Biochemist: The target is a DUF5329 domain-containing protein from Endozoicomonas, possibly just one domain of it: MKIFSLTFLLLINISVLNNAYAETPSSEIDHLIAYVARSNCDFIRNGSSHPSSEAVEHMQNKYKYFRKKIKTAEQFIEMSASKSTLSGKPYWIKCPDRKEVPSQAWLLEELSRYRQNK

The starting binder is a nanobody, numbered sequentially along its chain: EVQLQASGGGLVQAGGSLRLSCAASGSSFLIISMAWYRQSPGKERELVAKSTSEGIIYADSVKGRFTISNDAAKNTVDLQMNSLKPEDTAVYYCNAEVFNDDSPSFRPRDVWGQGTQVTVSS

Here is the predicted structure of the unmutated complex.
Amino acid sequence: MKIFSLTFLLLINISVLNNAYAETPSSEIDHLIAYVARSNCDFIRNGSSHPSSEAVEHMQNKYKYFRKKIKTAEQFIEMSASKSTLSGKPYWIKCPDRKEVPSQAWLLEELSRYRQNK
Amino acid sequence: EVQLQASGGGLVQAGGSLRLSCAASGSSFLIISMAWYRQSPGKERELVAKSTSEGIIYADSVKGRFTISNDAAKNTVDLQMNSLKPEDTAVYYCNAEVFNDDSPSFRPRDVWGQGTQVTVSS
């Protein structure tokens, strides 16, 4: 009787942990890319304004460049979407009816919302 | 501006080896990939080997004989060519896919080196 109870609890815990672990970083990065793609915001790099479709392409090229270093959604935001690698100048986002904000802060806010709604 | 300089070509007997080297120089660029292509007379340029952050791709005709390697600190890519065959005779071109994340407009673009002749005699 005691052996059956321990085995049952162990199997349930292993299944839950494995499923949660396998999907979190990839699903978070995919969500952030999709969030940018669906936004109606202007994306500002070094004084030039870009639509969301160009911002997604830019982020994906930066992601390819940093692919080996990026393990988390926070690293994706920092390395692919926050600033110029060549100059260090921060990227900005201007959405309708909102003030201009750093793209890093904007994406970290969405990452937080995504995690809380799971 | 970015430039690619390829070297290491030449004449070799079938079964021999050569090592090609390509160096990227210049400013204001990030390299996404580096590759080797080749072109024989009357044929289209074909991929030989490509190194990306996601992995390495080889043409089927060179697998097991050719090895691509890169040094990110030096912005170089090398092609070690072993067990060379007469059908490997071609002009070899290095390629880099680059972009500038500090400029207003950047789609990635291809940069090409000058070709280097590889000739494999029977």
């Amino acid at each position: 009787m005691k052996i059956f109870s321990l085995t049952f609890l162990l199997l349930i815990n292993i299944s839950v942990l494995n499923n949660a672990y396998a999907e979190t970083p990839s699903s978070e990065i995919d969500h952030l890319i999709a969030y940018v793609a669906r936004s109606n915001c202007d994306f500002i790099r070094n004084g030039s304004s870009h639509p969301s479709s160009e911002a997604v392409e830019h982020m994906q090229n930066k992601y390819k460049y940093f692919r080996k270093k990026i393990k988390t959604a926070e690293q994706f935001i920092e390395m692919s979407a926050s600033k110029s690698t060549l100059s260090g100048k921060p990227y900005w986002i201007k959405c309708p009816d909102r003030k201009e904000v750093p793209s890093q802060a904007w994406l970290l806010e969405e990452l937080s919302r995504y995690r809380q709604n799971k | 501006e970015v430039q690619l300089q390829a070297s290491g070509g030449g004449l070799v007997q079938a079964g021999g080896s050569l090592r090609l080297s390509c160096a990227a120089s210049g400013s204001s660029f990030l390299i996404i990939s580096m590759a080797w292509y080749r072109q024989s007379p009357g044929k289209e340029r074909e991929l030989v080997a490509k190194s990306t952050s996601e992995g390495i791709i080889y043409a089927d005709s060179v697998k097991g004989r050719f090895t691509i390697s890169n040094d990110a600190a030096k912005n170089t890519v090398d092609l070690q060519m072993n067990s060379l065959k007469p059908e490997d005779t071609a002009v070899y071109y290095c390629n880099a896919e680059v972009f500038n994340d500090d400029s207003p407009s950047f789609r990635p673009r291809d940069v090409w080196g000058q070709g280097t002749q590889v000739t494999v005699s029977s």

How does it sit?

Structural biologist: Every structure and binding change here is a computational prediction, not an observation. CDR3 runs along the target's helical residues E57, H58, N61 and K62 and reaches its S84–S87 loop. CDR1 rests against target N61, K64, Y65, T85 and L86, while CDR2 hydrogen-bonds to the backbone of target K64.

Biochemist: The first step is F106Y, in CDR3, where the phenylalanine lies against target R45 and H58. Would it bind less well than the template, our best design so far?

Structural biologist: No, about as well, by prediction. The tyrosine lies against target E54, E57 and H58, and its backbone bonds to N61, apparently an even trade. F106 stays.

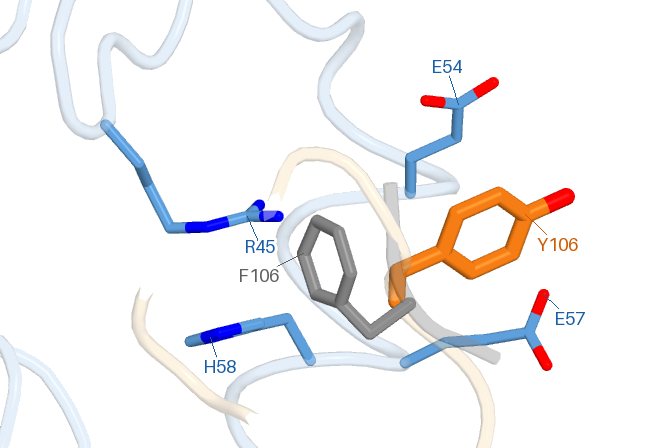
F106Y near target R45, E54, E57 and H58, with the old side chain gray, the new one orange and target residues blue. The close-ups each come from a single predicted structure, whose polar contacts are dashed; the description keeps to bonds found in a majority of the models.

Biochemist: Next is I31V/S53N/F106Q/D110N. I31 grazes target Y65, S53 bonds to the K64 backbone, F106 meets R45 and H58, and D110 has no steady partner. The effect?

Structural biologist: Positive, in the prediction, so this becomes the template. N53 bonds to the target's Y65 backbone and touches K68, while Q106 hydrogen-bonds to R45, H50 and H58. V31 and N110 remain peripheral, and the binder's E54 gains contact with target K64. The amides plausibly suit these polar surroundings, but no substitution can be credited alone.

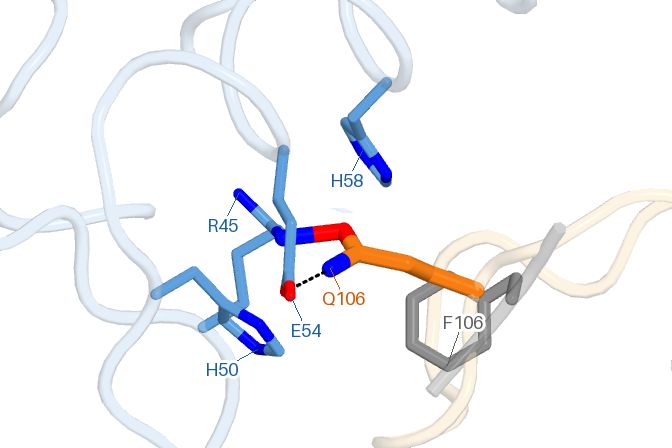
F106Q among target R45, H50, E54 and H58.

Biochemist: Suppose D102V were introduced. This CDR3 aspartate hydrogen-bonds to target S84 and S87, and through its backbone to N46. What would happen?

Structural biologist: Binding would probably weaken sharply. Valine touches target N46 and L86, but the pose shifts and binder D101 loses a bond to target T85. The serine hydroxyls likely need an acceptor, which valine's side chain lacks.

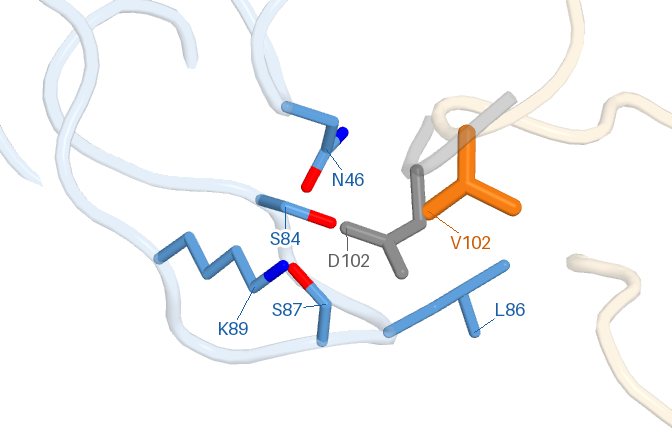
D102V beside target N46, S84, L86 and S87.

Biochemist: In N100K/D102E/Q106N/P108V, N100 touches target L86, D102 holds the serines, Q106 bonds to R45, H50 and H58, and P108 meets N61. Would this bind less well?

Structural biologist: Yes, far less well in the model, which finds no reliable placement. Altered side-chain lengths at 102 and 106 may spoil the hydrogen bonds, though the causes are inseparable.

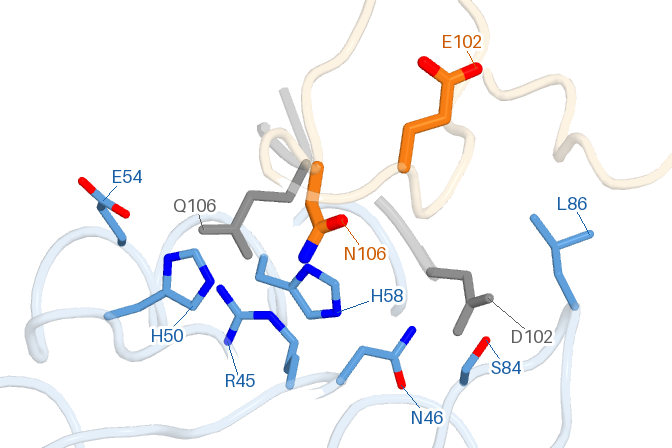
D102E and Q106N laid onto the template's pose, near target R45, N46, H58 and S84.

Biochemist: F99, in CDR3, rests against target N61 and K62. What is the effect of F99N?

Structural biologist: Strongly negative, as computed, with no convincing pose. The ring probably supplies a broad surface against the helix, including the lysine's hydrocarbon stem, that a small amide cannot replace.

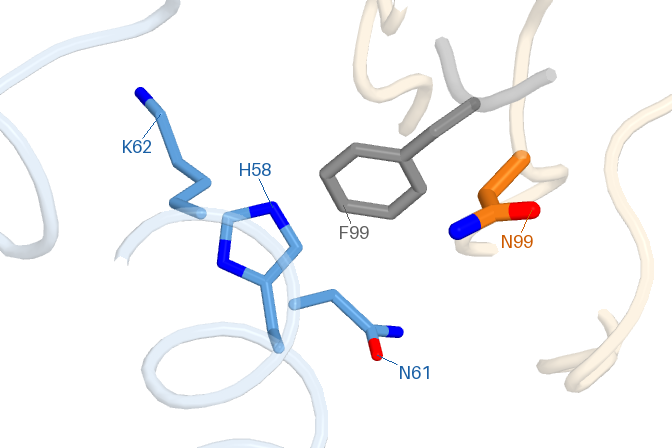
F99N beside target H58, N61 and K62.

Biochemist: Suppose we take F29L/L30P/N53Q/P104I. F29 brushes target L86, L30 nestles against Y65, T85 and L86, N53 meets Y65 and K68, and P104 skims S48 and H50.

Structural biologist: Binding would probably fall steeply. The pose moves: L29 reaches target M79, K83 and T85, P30 meets K69 and M79, Q53 bonds to the K64 and K68 backbones, and I104 has no lasting contact. Losing the leucine's seat is one plausible cause.

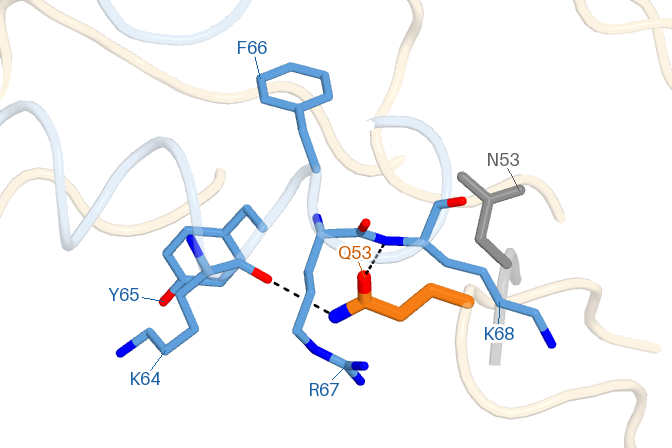
N53Q near target K64, Y65 and K68, with the old binder laid onto the new pose.

Biochemist: Would N53T alone bind less well? The asparagine bonds to the target's Y65 backbone and leans on K68.

Structural biologist: Yes, it is predicted to. Threonine bonds to the target's K64 backbone, as the original serine did, and binder E54 loses contact with target K64 and R67. Asparagine's reach seems to fit this spot better.

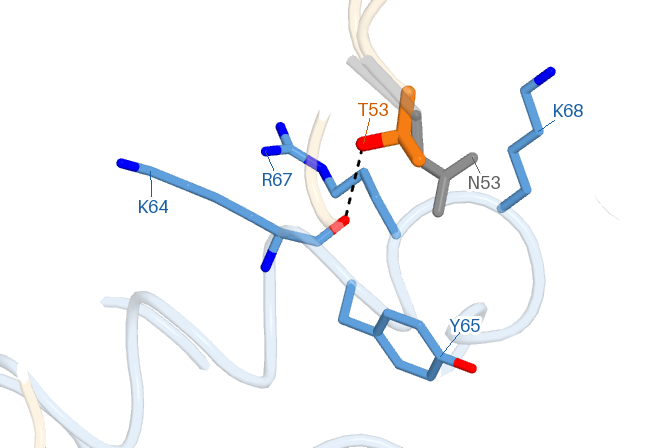
N53T near target K64, Y65, R67 and K68.

Biochemist: L30, in CDR1, sits against target Y65, T85 and L86. What does L30I do?

Structural biologist: Negative, and the predicted loss is large, with no dependable pose. Isoleucine is just as hydrophobic but branches nearer the backbone, so shape probably matters here.

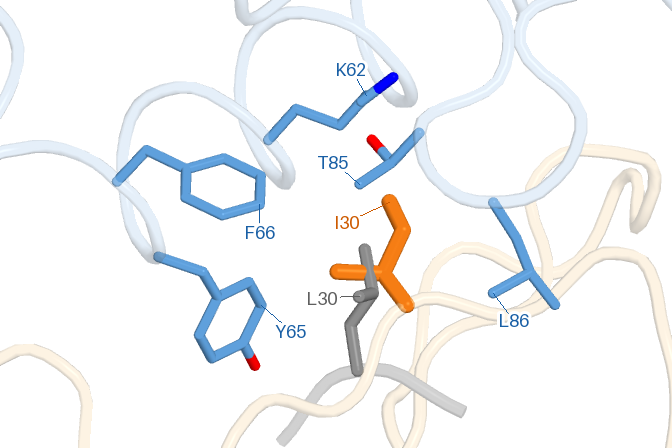
L30I among target Y65, T85 and L86.

Biochemist: Suppose R107Q were introduced in CDR3, where the arginine forms a salt bridge with target E57.

Structural biologist: Binding would likely improve, and the template takes it. Glutamine hydrogen-bonds to target E57. Binder Q106 gains contact with target E54 and E57, and binder I32 trades N61 for Y65. A smaller, neutral residue may let the loop settle better on a lysine-rich helix.

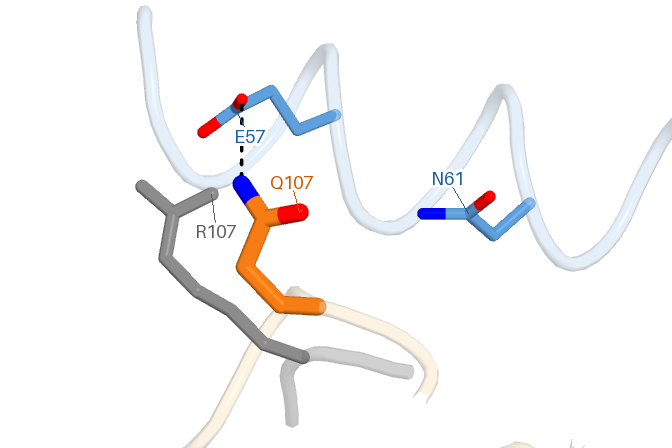
R107Q beside target E57 and N61.

Biochemist: The neighbouring P108 touches target N61. Would P108T bind less well?

Structural biologist: No, it is expected to bind better, and it joins the template. Threonine touches the same residue, so the contacts don't explain the gain. Releasing proline's backbone constraint might help.

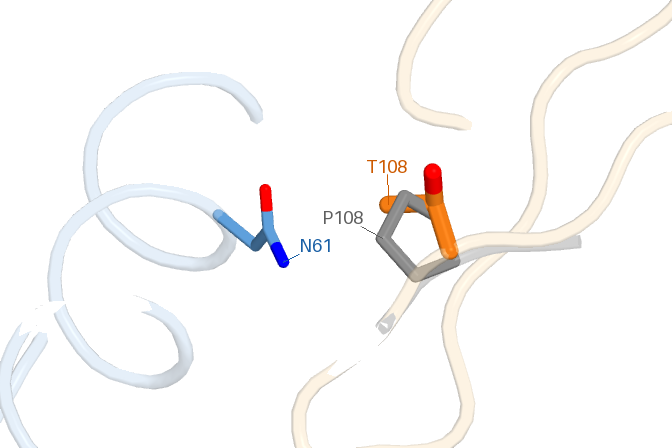
P108T beside target N61.

Biochemist: Now S28Y/F29L/L30T/N100Q. S28 and F29 graze target L86, N100 rests on it, and L30 occupies its Y65, T85 and L86 patch. The effect?

Structural biologist: Strongly negative in the model, with no trustworthy placement. Threonine branches early, like isoleucine, which makes L30T a suspect, but the others may contribute.

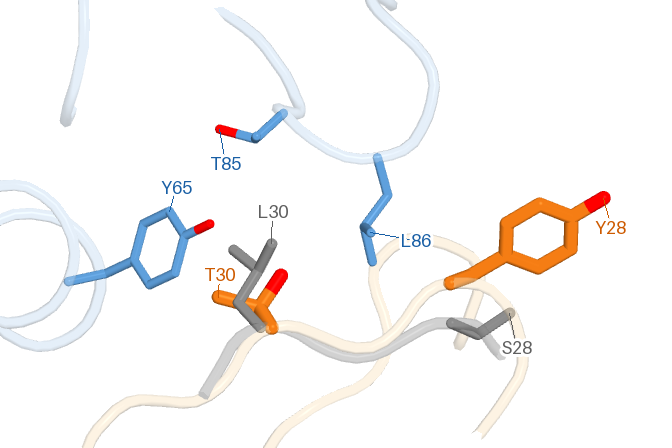
L30T and S28Y laid onto the template's pose, near target Y65, T85 and L86.

Biochemist: Suppose we introduce L30G/D101L/P104D/Q107K. L30 fills that same patch. D101 makes a salt bridge with target K62 and hydrogen-bonds to S84, T85 and the loop's backbone. P104's backbone bonds to R45, and Q107 now only skims E57 and N61.

Structural biologist: Binding would probably drop a long way. G30 scarcely reaches target Y65, and L101 lies against Y65, T85 and L86 without the polar bonds. D104 keeps the backbone bond and K107 pairs with target E57, but these apparently cannot offset the losses at 30 and 101.

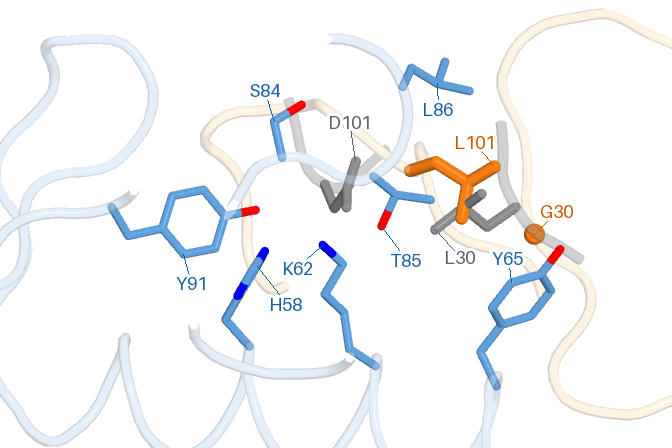
D101L and L30G among target K62, Y65, S84, T85 and L86.

Biochemist: Would P104S bind less well, given the proline's backbone bond to target R45?

Structural biologist: No, about as well, the model suggests, so P104 stays. Serine only brushes target R45, S48 and H50, implying that this bond contributes little.

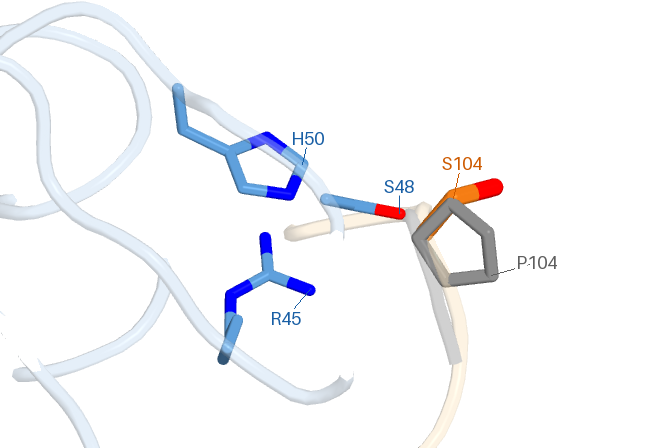
P104S near target R45, S48 and H50.

Biochemist: Consider I32S/F99L/S103Y/Q106L. I32 lies against target K64 and Y65, and F99 against H58, N61 and K62. S103 grazes R45, while Q106 now rests along E54, E57 and H58. In a word?

Structural biologist: Negative, by a wide predicted margin, and no pose is credible. Shrinking both I32 and F99 may strip too much packing from the helix, though neither is isolated here.

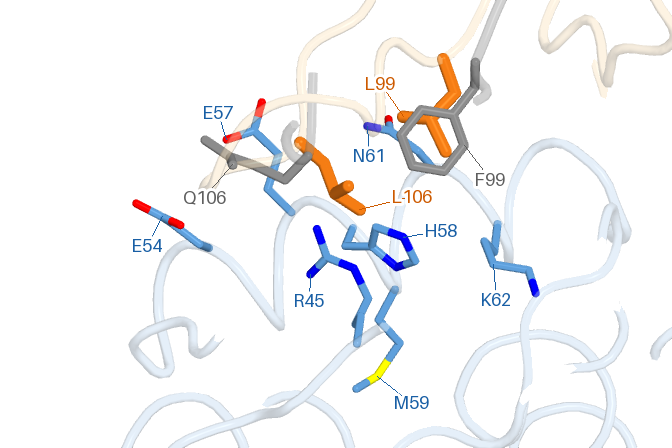
Q106L and F99L laid onto the template's pose, near target E54, E57, H58, N61 and K62.

Biochemist: Suppose L30W replaced the leucine between target Y65, T85 and L86.

Structural biologist: Binding would probably weaken greatly. Tryptophan reaches target K62, Y65, F66 and T85, but binder N100 loses L86. Binder D101 gains bonds to target H58 and Y91 while losing its bond to S84. The bulky ring seems to disturb CDR3's hold on the target loop.

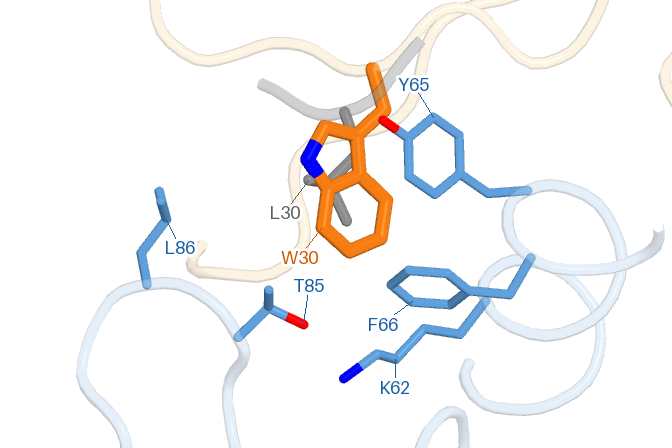
L30W among target K62, Y65, F66, T85 and L86.

Biochemist: Would L30I bind less well than the present template, whose leucine still touches target Y65, T85 and L86?

Structural biologist: Yes, again far less well by prediction. Isoleucine keeps only target Y65, which binder I32 loses. Leucine's shape apparently lets it span helix and loop.

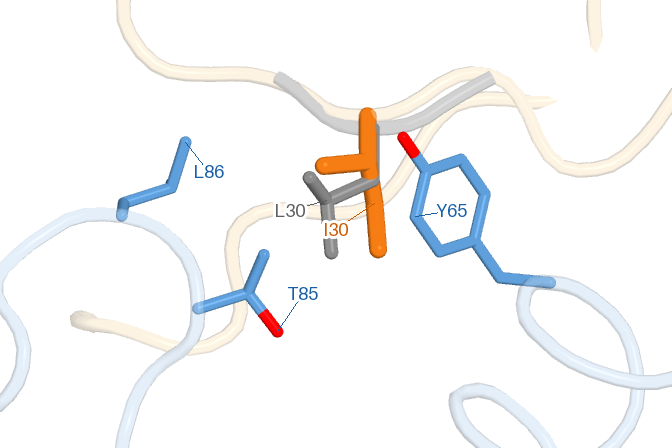
L30I beside target Y65, T85 and L86.

Biochemist: Which design comes out best?

Structural biologist: The one carrying I31V/S53N/F106Q/D110N/R107Q/P108T, predicted to bind far better than the start, with a confidently modelled interface: EVQLQASGGGLVQAGGSLRLSCAASGSSFLVISMAWYRQSPGKERELVAKSTNEGIIYADSVKGRFTISNDAAKNTVDLQMNSLKPEDTAVYYCNAEVFNDDSPSQQTRNVWGQGTQVTVSS

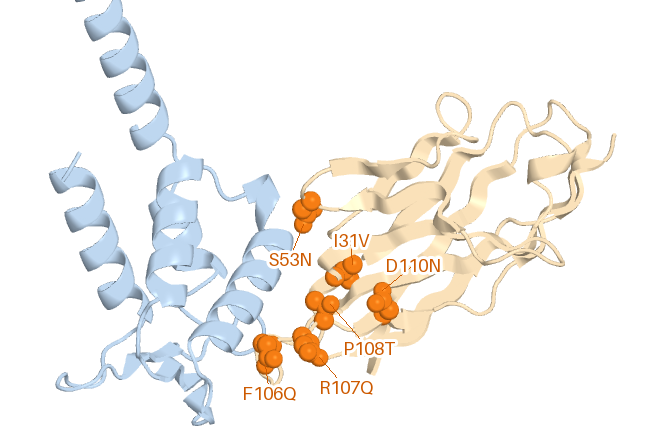
The whole final complex, with the target pale blue, the binder pale orange and side chains that differ from the start as orange spheres.

Biochemist: So what does this target want?

Structural biologist: The predictions favor leucine at binder position 30, bridging target Y65, T85 and L86, and phenylalanine at 99 against the helix, with I32 adding packing nearby. They favor aspartate at 102 for the loop serines, and probably at 101 for target K62, S84 and T85, though that position never changes alone. Asparagine suits 53, and glutamine at 107 and threonine at 108 are preferred to arginine and proline. Position 106 accommodates an aromatic ring or glutamine, and 104 tolerates serine. They argue against early branching or extra bulk at 30, a small polar residue at 99, and hydrophobic replacements for the aspartates.